# A minibinder on the surface of a Rieske domain

The surface we are looking at belongs to a Rieske domain-containing protein from Telmatospirillum. It consists mostly of loops, where a small hydrophobic patch lies among arginines and acidic side chains, and a helical binder of 76 residues covers it.

Here is the target: MEEEGWLAVEHVRSHLVRGEQRWTGQVVPPGGNAIDILILALRSGLLAVRNRCPHRDVALLLGRLDETAGILECPSHGWELPLAGTELRGAPVIERDGKFFMGPHAFAG

And here is the starting binder: DALLRRILANPPASQNALVEAVAEHFNYPSLSQIYDAYKSGKISRREYRRLKREYRRLRREERRFWRRVQRILFGQ

Backbone model:
Amino acid sequence: MEEEGWLAVEHVRSHLVRGEQRWTGQVVPPGGNAIDILILALRSGLLAVRNRCPHRDVALLLGRLDETAGILECPSHGWELPLAGTELRGAPVIERDGKFFMGPHAFAG
Amino acid sequence: DALLRRILANPPASQNALVEAVAEHFNYPSLSQIYDAYKSGKISRREYRRLKREYRRLRREERRFWRRVQRILFGQ
């Protein structure tokens, strides 16, 4: 089964970060390089963001999440990154048969 | 500041390794863990509010620690 514009998430690894379920993996846009992503298990559903702070060369996996405020913090310097903001541009994720697929909106840059 | 001294004496190999070391030290419960405990009935509403206040206090301490690290290691 194929979904238009959705990307299969490869090399998925499960993490339990301070009791919060998260996954890391990669997507490869058509004609592009692999992008490391972080998948968050929000009450509203699964959301993928690039697994890199836009201001520092650090992964966001260990960032503290305030789901009510919609904020993921850079774990290094505490910069608050809105999940719906232009810097993260979170994309929806679905799970089918133990596989993850990220929505058609690729991350800018 | 025993953690800071250890970091300065033996700096982690990368930014991500530093992040891991600091996260291990500041291992207080997440907002999700506190919320889940409240929703499952393991803690009262009063305890839930107390734990959220404690979370905010510990987060401020963690951010202060990071500001010191940034200043010392990166001149910020």
């Amino acid at each position: 089964m194929e979904e238009e514009g959705w990307l299969a998430v490869e090399h998925v690894r499960s993490h339990l970060v301070r009791g919060e379920q998260r996954w890391t993996g990669q997507v490869v846009p058509p004609g592009g390089n692999a992008i490391d992503i972080l998948i968050l298990a929000l009450r509203s559903g699964l959301l993928a963001v690039r697994n890199r702070c836009p201001h520092r060369d650090v992964a966001l996996l260990l960032g503290r999440l305030d789901e009510t405020a919609g904020i993921l913090e850079c774990p290094s310097h505490g910069w608050e990154l809105p999940l719906a903001g232009t810097e993260l541009r979170g994309a929806p994720v679905i799970e089918r048969d133990g596989k993850f697929f990220m929505g058609p909106h690729a991350f800018a840059g | 500041d025993a953690l800071l001294r250890r970091i300065l004496a033996n700096p982690p190999a990368s930014q991500n390794a530093l992040v891991e070391a600091v996260a291990e030290h500041f291992n207080y419960p997440s907002l999700s863990q506190i919320y889940d405990a409240y929703k499952s009935g393991k803690i009262s509403r009063r305890e839930y509010r107390r734990l959220k206040r404690e979370y905010r206090r510990l987060r401020r301490e963690e951010r202060r620690f990071w500001r010191r690290v940034q200043r010392i290691l990166f001149g910020q």

Every structure and every verdict on binding here is computed, not measured. We compare each variant with the working design, the best so far.

## Helices 2 and 3 against the target's loops

We begin with Q33A. The binder's Gln33, in helix 3, rests against the target's Arg18 and Gly19. The substitution is expected to reduce affinity. Alanine keeps no lasting contact, probably because it is too short. Elsewhere, the binder's Arg63 gains a salt bridge to Glu73, but its Leu31 leaves Asp66 and its Arg59 loses Glu80.

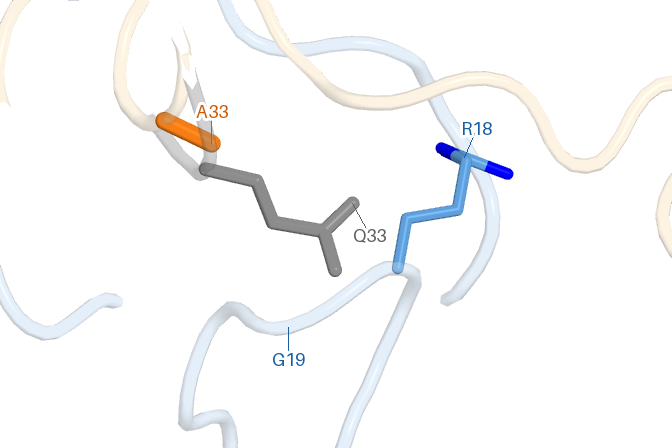
Q33A beside the target's Arg18 and Gly19, with the old side chain in gray, the new one in orange and target residues in blue. Here and below, any dashes link polar atoms that lie close in one sampled model; only those that persist from model to model count as bonds in the text.

Next comes E20W/R59E/W66F. The binder's Glu20 lies against the target's Leu62. In helix 4, Arg59 forms salt bridges with the target's Glu73 and Glu80, while Trp66 hydrogen-bonds to the Pro75 backbone and leans on Ser76. This is a far poorer predicted binder, with no reliable placement. Glu59 would face like charges and phenylalanine lacks tryptophan's hydrogen-bond donor, though we cannot separate the effects.

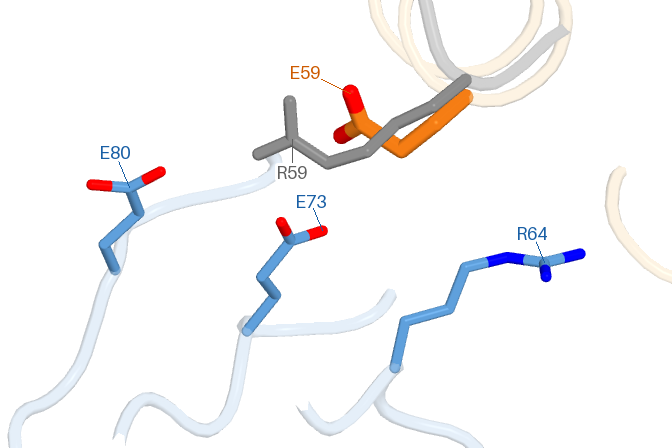
R59E, laid onto the earlier pose, with the target's Arg64, Glu73 and Glu80.

A21I changes an alanine in helix 2 that has no regular contact with the target. It is predicted to be beneficial, and it enters the working design. Isoleucine makes no steady contact either, although the binder's Asn16 now touches the target's Val58. The contacts do not really explain the gain; perhaps the larger side chain settles the helix.

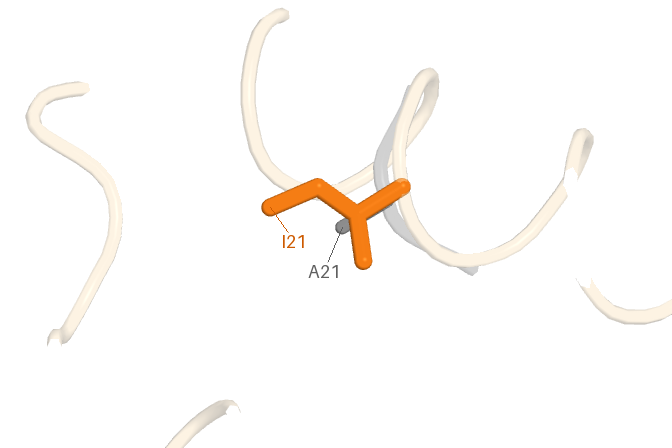
A21I, with no target residue near enough to be drawn.

Now take E20V, at the binder glutamate lying against the target's Leu62. The change is computed to be unfavorable. Valine touches the same leucine, so the contacts offer no clear reason.

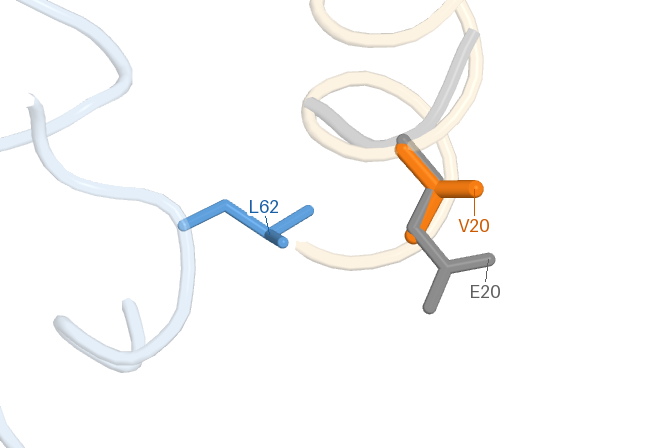
E20V beside the target's Leu62.

In Q15N/V19M/Y55H, the binder's Gln15 starts out grazing the target's Asp57 and Ser76, Val19 nestles against Leu62, Pro75 and Ser76, and Tyr55 lies on Arg64. We expect affinity to fall sharply, and the model cannot place this variant with confidence. Methionine may crowd the patch that valine fits, but either companion could be responsible.

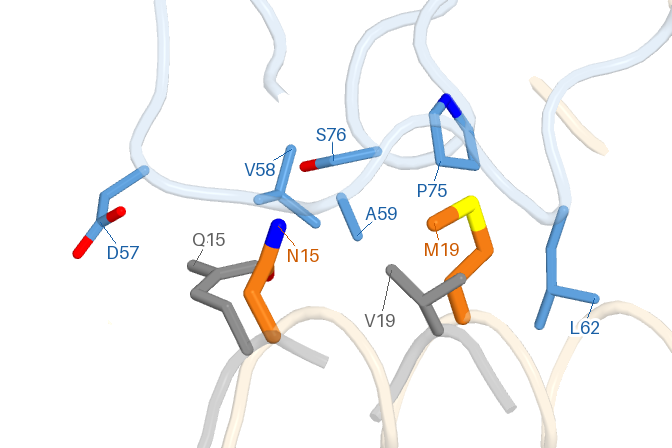
V19M and Q15N, laid onto the earlier pose, with the target's Asp57, Val58, Ala59, Leu62, Pro75 and Ser76.

E20V/Q33I replaces the binder's Glu20, on the target's Leu62, and Gln33, currently on Gly19. The pair makes a better predicted binder and joins A21I in the working design. Both new residues keep the old partners, while the binder's Asn16 loses its touch on Val58. Since E20V alone was predicted to hurt, the gain presumably needs Ile33, by itself or together with Val20. Unlike alanine, isoleucine reaches the target's glycine, and it offers a nonpolar surface there.

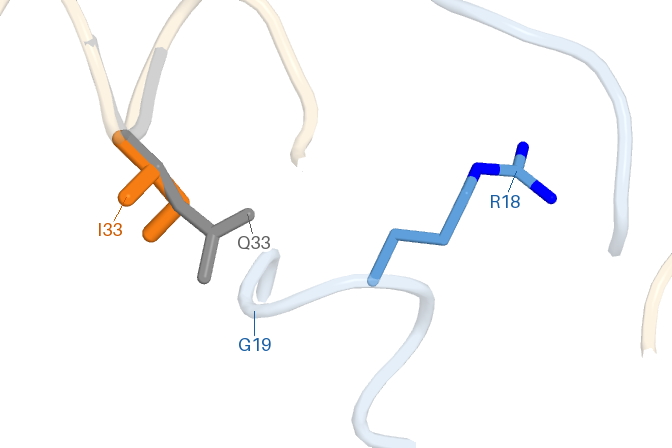
Q33I beside the target's Arg18 and Gly19.

## The hydrophobic patch and the loop along Arg64

Consider V19T/V20A/F26Y. The binder's Val19 covers the target's Leu62, Pro75 and Ser76, Val20 also meets Leu62, and the backbone of Phe26 hydrogen-bonds to Arg64. The combination is predicted to be strongly deleterious, and no dependable complex emerges. A hydroxyl at 19 and a shorter side chain at 20 could weaken the hydrophobic cover, though Tyr26 may contribute too.

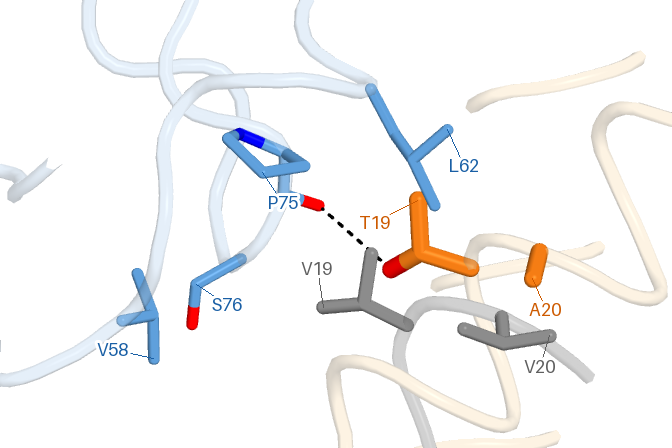
V19T and V20A with the target's Val58, Leu62, Pro75 and Ser76.

F26Y/Y28M alters the binder loop after helix 2. Both original residues hydrogen-bond through their backbones to the target's Arg64, and Tyr28 also bonds to it and lies against it with its side chain. The result is a much poorer predicted binder whose position is uncertain. Methionine lacks the ring and hydroxyl that suit an arginine, and either change might reshape the loop.

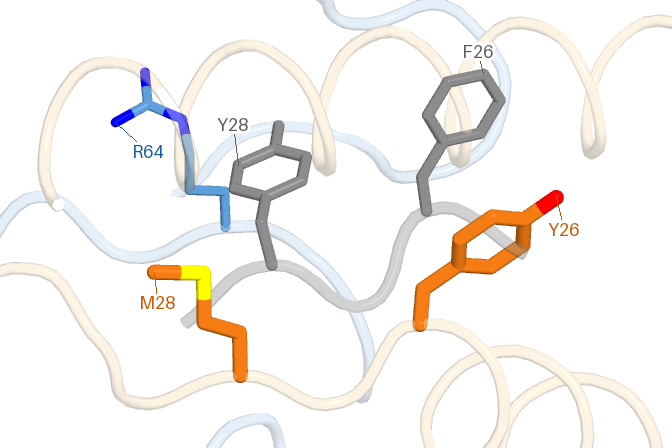
Y28M and F26Y beside the target's Arg64.

With Q15G/L31K, we replace the binder's Gln15, now against the target's Val58, and Leu31, against Asp66. This is computed to be highly unfavorable, leaving no trustworthy pose. Lysine might seem a natural partner for aspartate, but it gives up leucine's hydrophobic bulk, while glycine removes a side chain and tends to loosen helices. Either could matter.

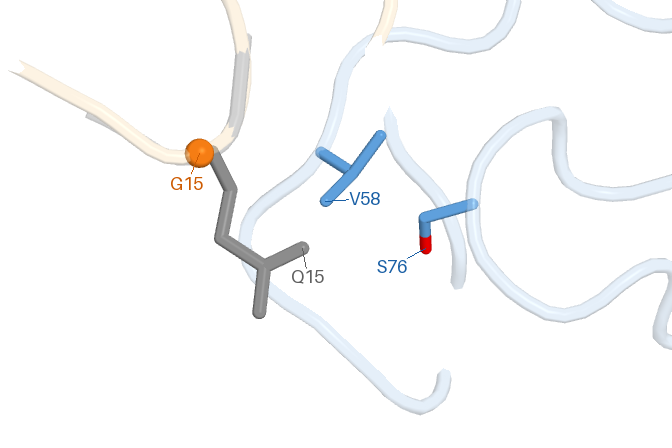
Q15G, laid onto the earlier pose, with the target's Val58 and Ser76.

V19S/L58N pairs the binder's Val19, on the target's Leu62, Pro75 and Ser76, with Leu58, which has no persistent target contact. Affinity is expected to drop greatly, and the binder finds no convincing seat. Serine is probably too small and polar for the patch, while Asn58 could disturb helix 4.

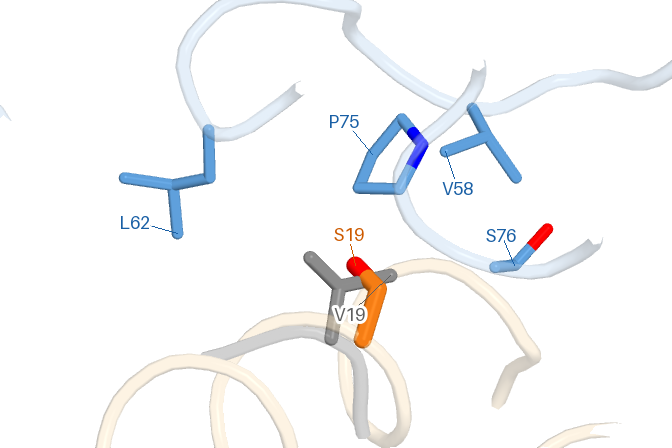
V19S, laid onto the earlier pose, with the target's Val58, Leu62, Pro75 and Ser76.

Then we have Q15P/A23K/Q76P. The binder's Gln15 touches the target's Val58, Ala23 just brushes Arg18 and Leu62, and the terminal Gln76 hydrogen-bonds to Arg56. These substitutions are predicted to be severely deleterious, with no arrangement we can rely on. Proline can distort a helix and lacks glutamine's polar side chain, and Lys23 would bring positive charge near target arginines.

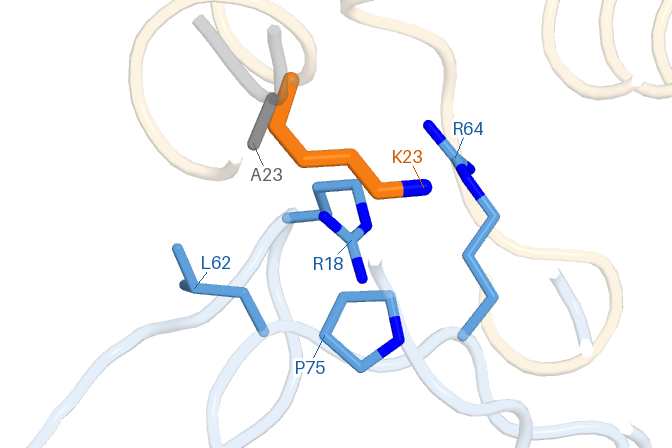
A23K, laid onto the earlier pose, with the target's Arg18, Leu62, Arg64 and Pro75.

## Helix 4 and the charged rim

Y55H changes a tyrosine in helix 4 that now only skims the target's Arg64. The variant is a far poorer predicted binder. Histidine holds no steady contact. The binder's Asp36 gains a salt bridge to Arg43, but its Ser30, Ser32 and Gln70 lose contacts with the target's Arg18, Glu20 and His77, respectively. Tyrosine may therefore support the wider binding geometry, and this substitution could account for much of the predicted loss in Q15N/V19M/Y55H.

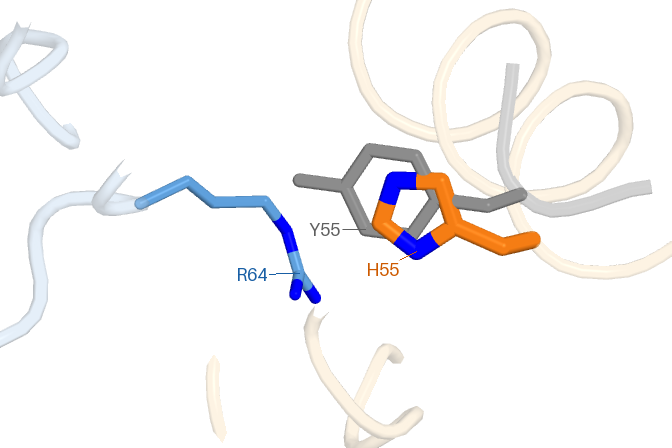
Y55H beside the target's Arg64.

In S14D/Q15E/Q76E, the binder's Ser14 has no stable target contact, Gln15 sits on the target's Val58, and Gln76 hydrogen-bonds to Arg56. The set is expected to enhance affinity, and all of it passes into the working design. Glu15 and Glu76 both form salt bridges with Arg56. Glu15 also keeps Val58 and hydrogen-bonds to the target's Ser76, as the binder's Gln70 now does, while Asp14 stays out of steady contact. Charge pairing is the likely reason, although no substitution is tested alone.

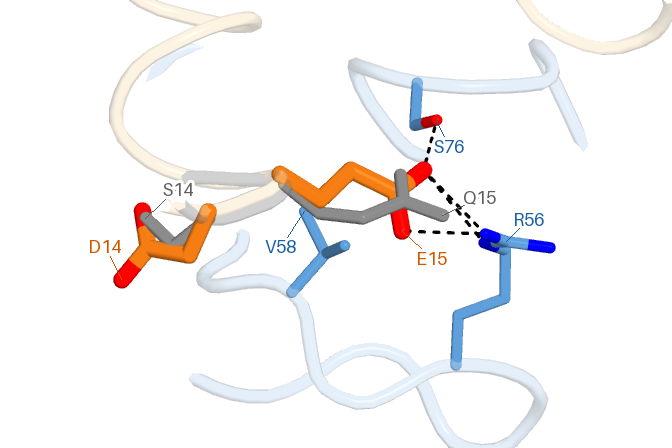
Q15E and S14D with the target's Arg56, Val58 and Ser76.

F26Y/S30Q/L31T takes us back to the loop and helix 3. The binder's Phe26 backbone bonds to the target's Arg64, Ser30 bonds to the Arg18 backbone and touches Glu20, and Leu31 meets Asp66. The change is computed to be very unfavorable. The binder shifts, none of the new residues holds a steady contact, and its Ser32 leaves the target's Glu20. Glutamine may be too long to replace serine's close hydrogen bond, though the other changes are also suspects.

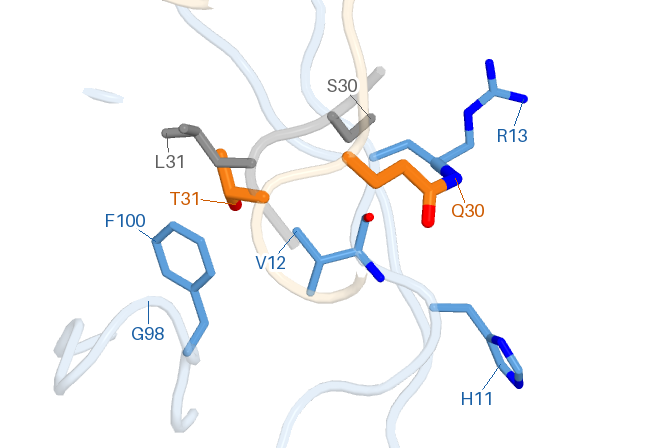
S30Q and L31T, with the old binder laid onto the new pose, and the target's His11, Val12, Arg13, Gly98 and Phe100.

For F26R/R63M, the binder's Phe26 again starts with its backbone bond to the target's Arg64, while Arg63 bonds to the Ser76 backbone and lies over Gly78. Predicted affinity falls steeply, and the docking becomes unreliable. Arg26 would put like charge near Arg64, and methionine cannot supply arginine's side-chain hydrogen bond.

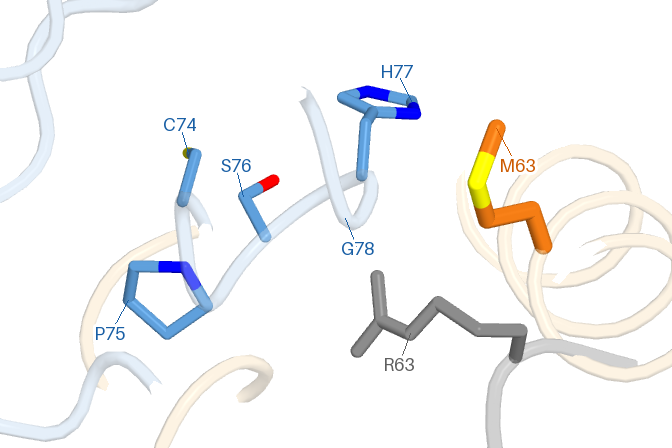
R63M with the target's Cys74, Pro75, Ser76, His77 and Gly78.

R59E/E62H/W66Y runs along helix 4. The binder's Arg59 pairs with the target's Glu73 and Glu80, Glu62 pairs with Arg64, and Trp66 covers Pro75 and Ser76 while bonding to the Pro75 backbone. The variant is predicted to be strongly deleterious and has no credible pose. Reversing one charge and removing another probably undoes the salt bridges, and tyrosine may not reproduce tryptophan's fit.

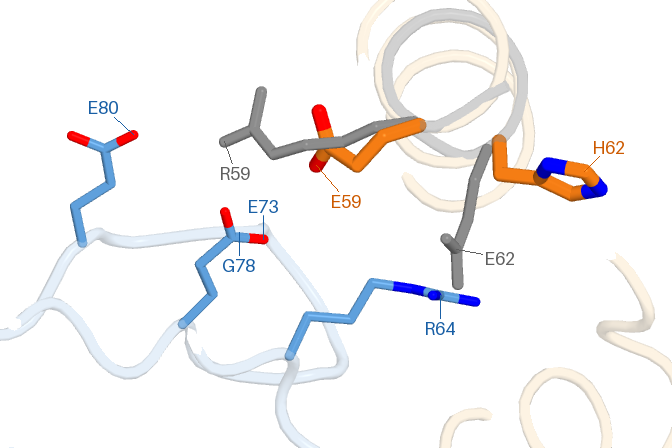
R59E and E62H, laid onto the earlier pose, with the target's Arg64, Glu73, Gly78 and Glu80.

## The interface as a whole

The best design carries S14D/Q15E/E20V/A21I/Q33I/Q76E. It is a far better predicted binder than the start, with a confidently modelled interface.

Its sequence is: DALLRRILANPPADENALVVIVAEHFNYPSLSIIYDAYKSGKISRREYRRLKREYRRLRREERRFWRRVQRILFGE

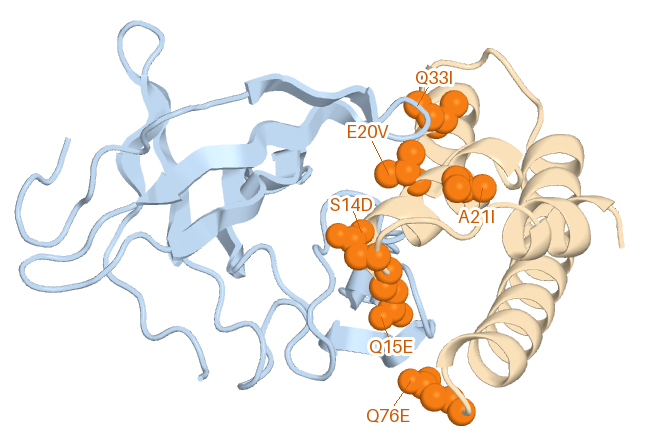
The final complex, with the target in pale blue, the binder in pale orange and the side chains that differ from the start as orange spheres.

So what does this target want? The predictions favor acidic binder residues at 15 and 76 around the target's Arg56, arginine at 59 facing Glu73 and Glu80, and Glu62 with the Phe26–Tyr28 loop along Arg64. They favor a compact hydrophobic side chain at 19 on the target's Leu62 and Pro75, and isoleucine at 33 over Gly19, here accompanied by Val20 and Ile21. The binder's Arg63, Trp66 and Gln70 supply hydrogen bonds to the target's Pro75–Ser76 stretch, while its Ser30 and Leu31 meet Arg18 and Asp66.

The clearest things to avoid are histidine at 55 and alanine at 33, each predicted to be deleterious alone, as is Val20 without Ile33. With less certainty, because these changes only appear in combinations, the predictions also argue against polar or longer residues at 19, replacing Phe26, glycine or proline at 15, and a negative charge at 59.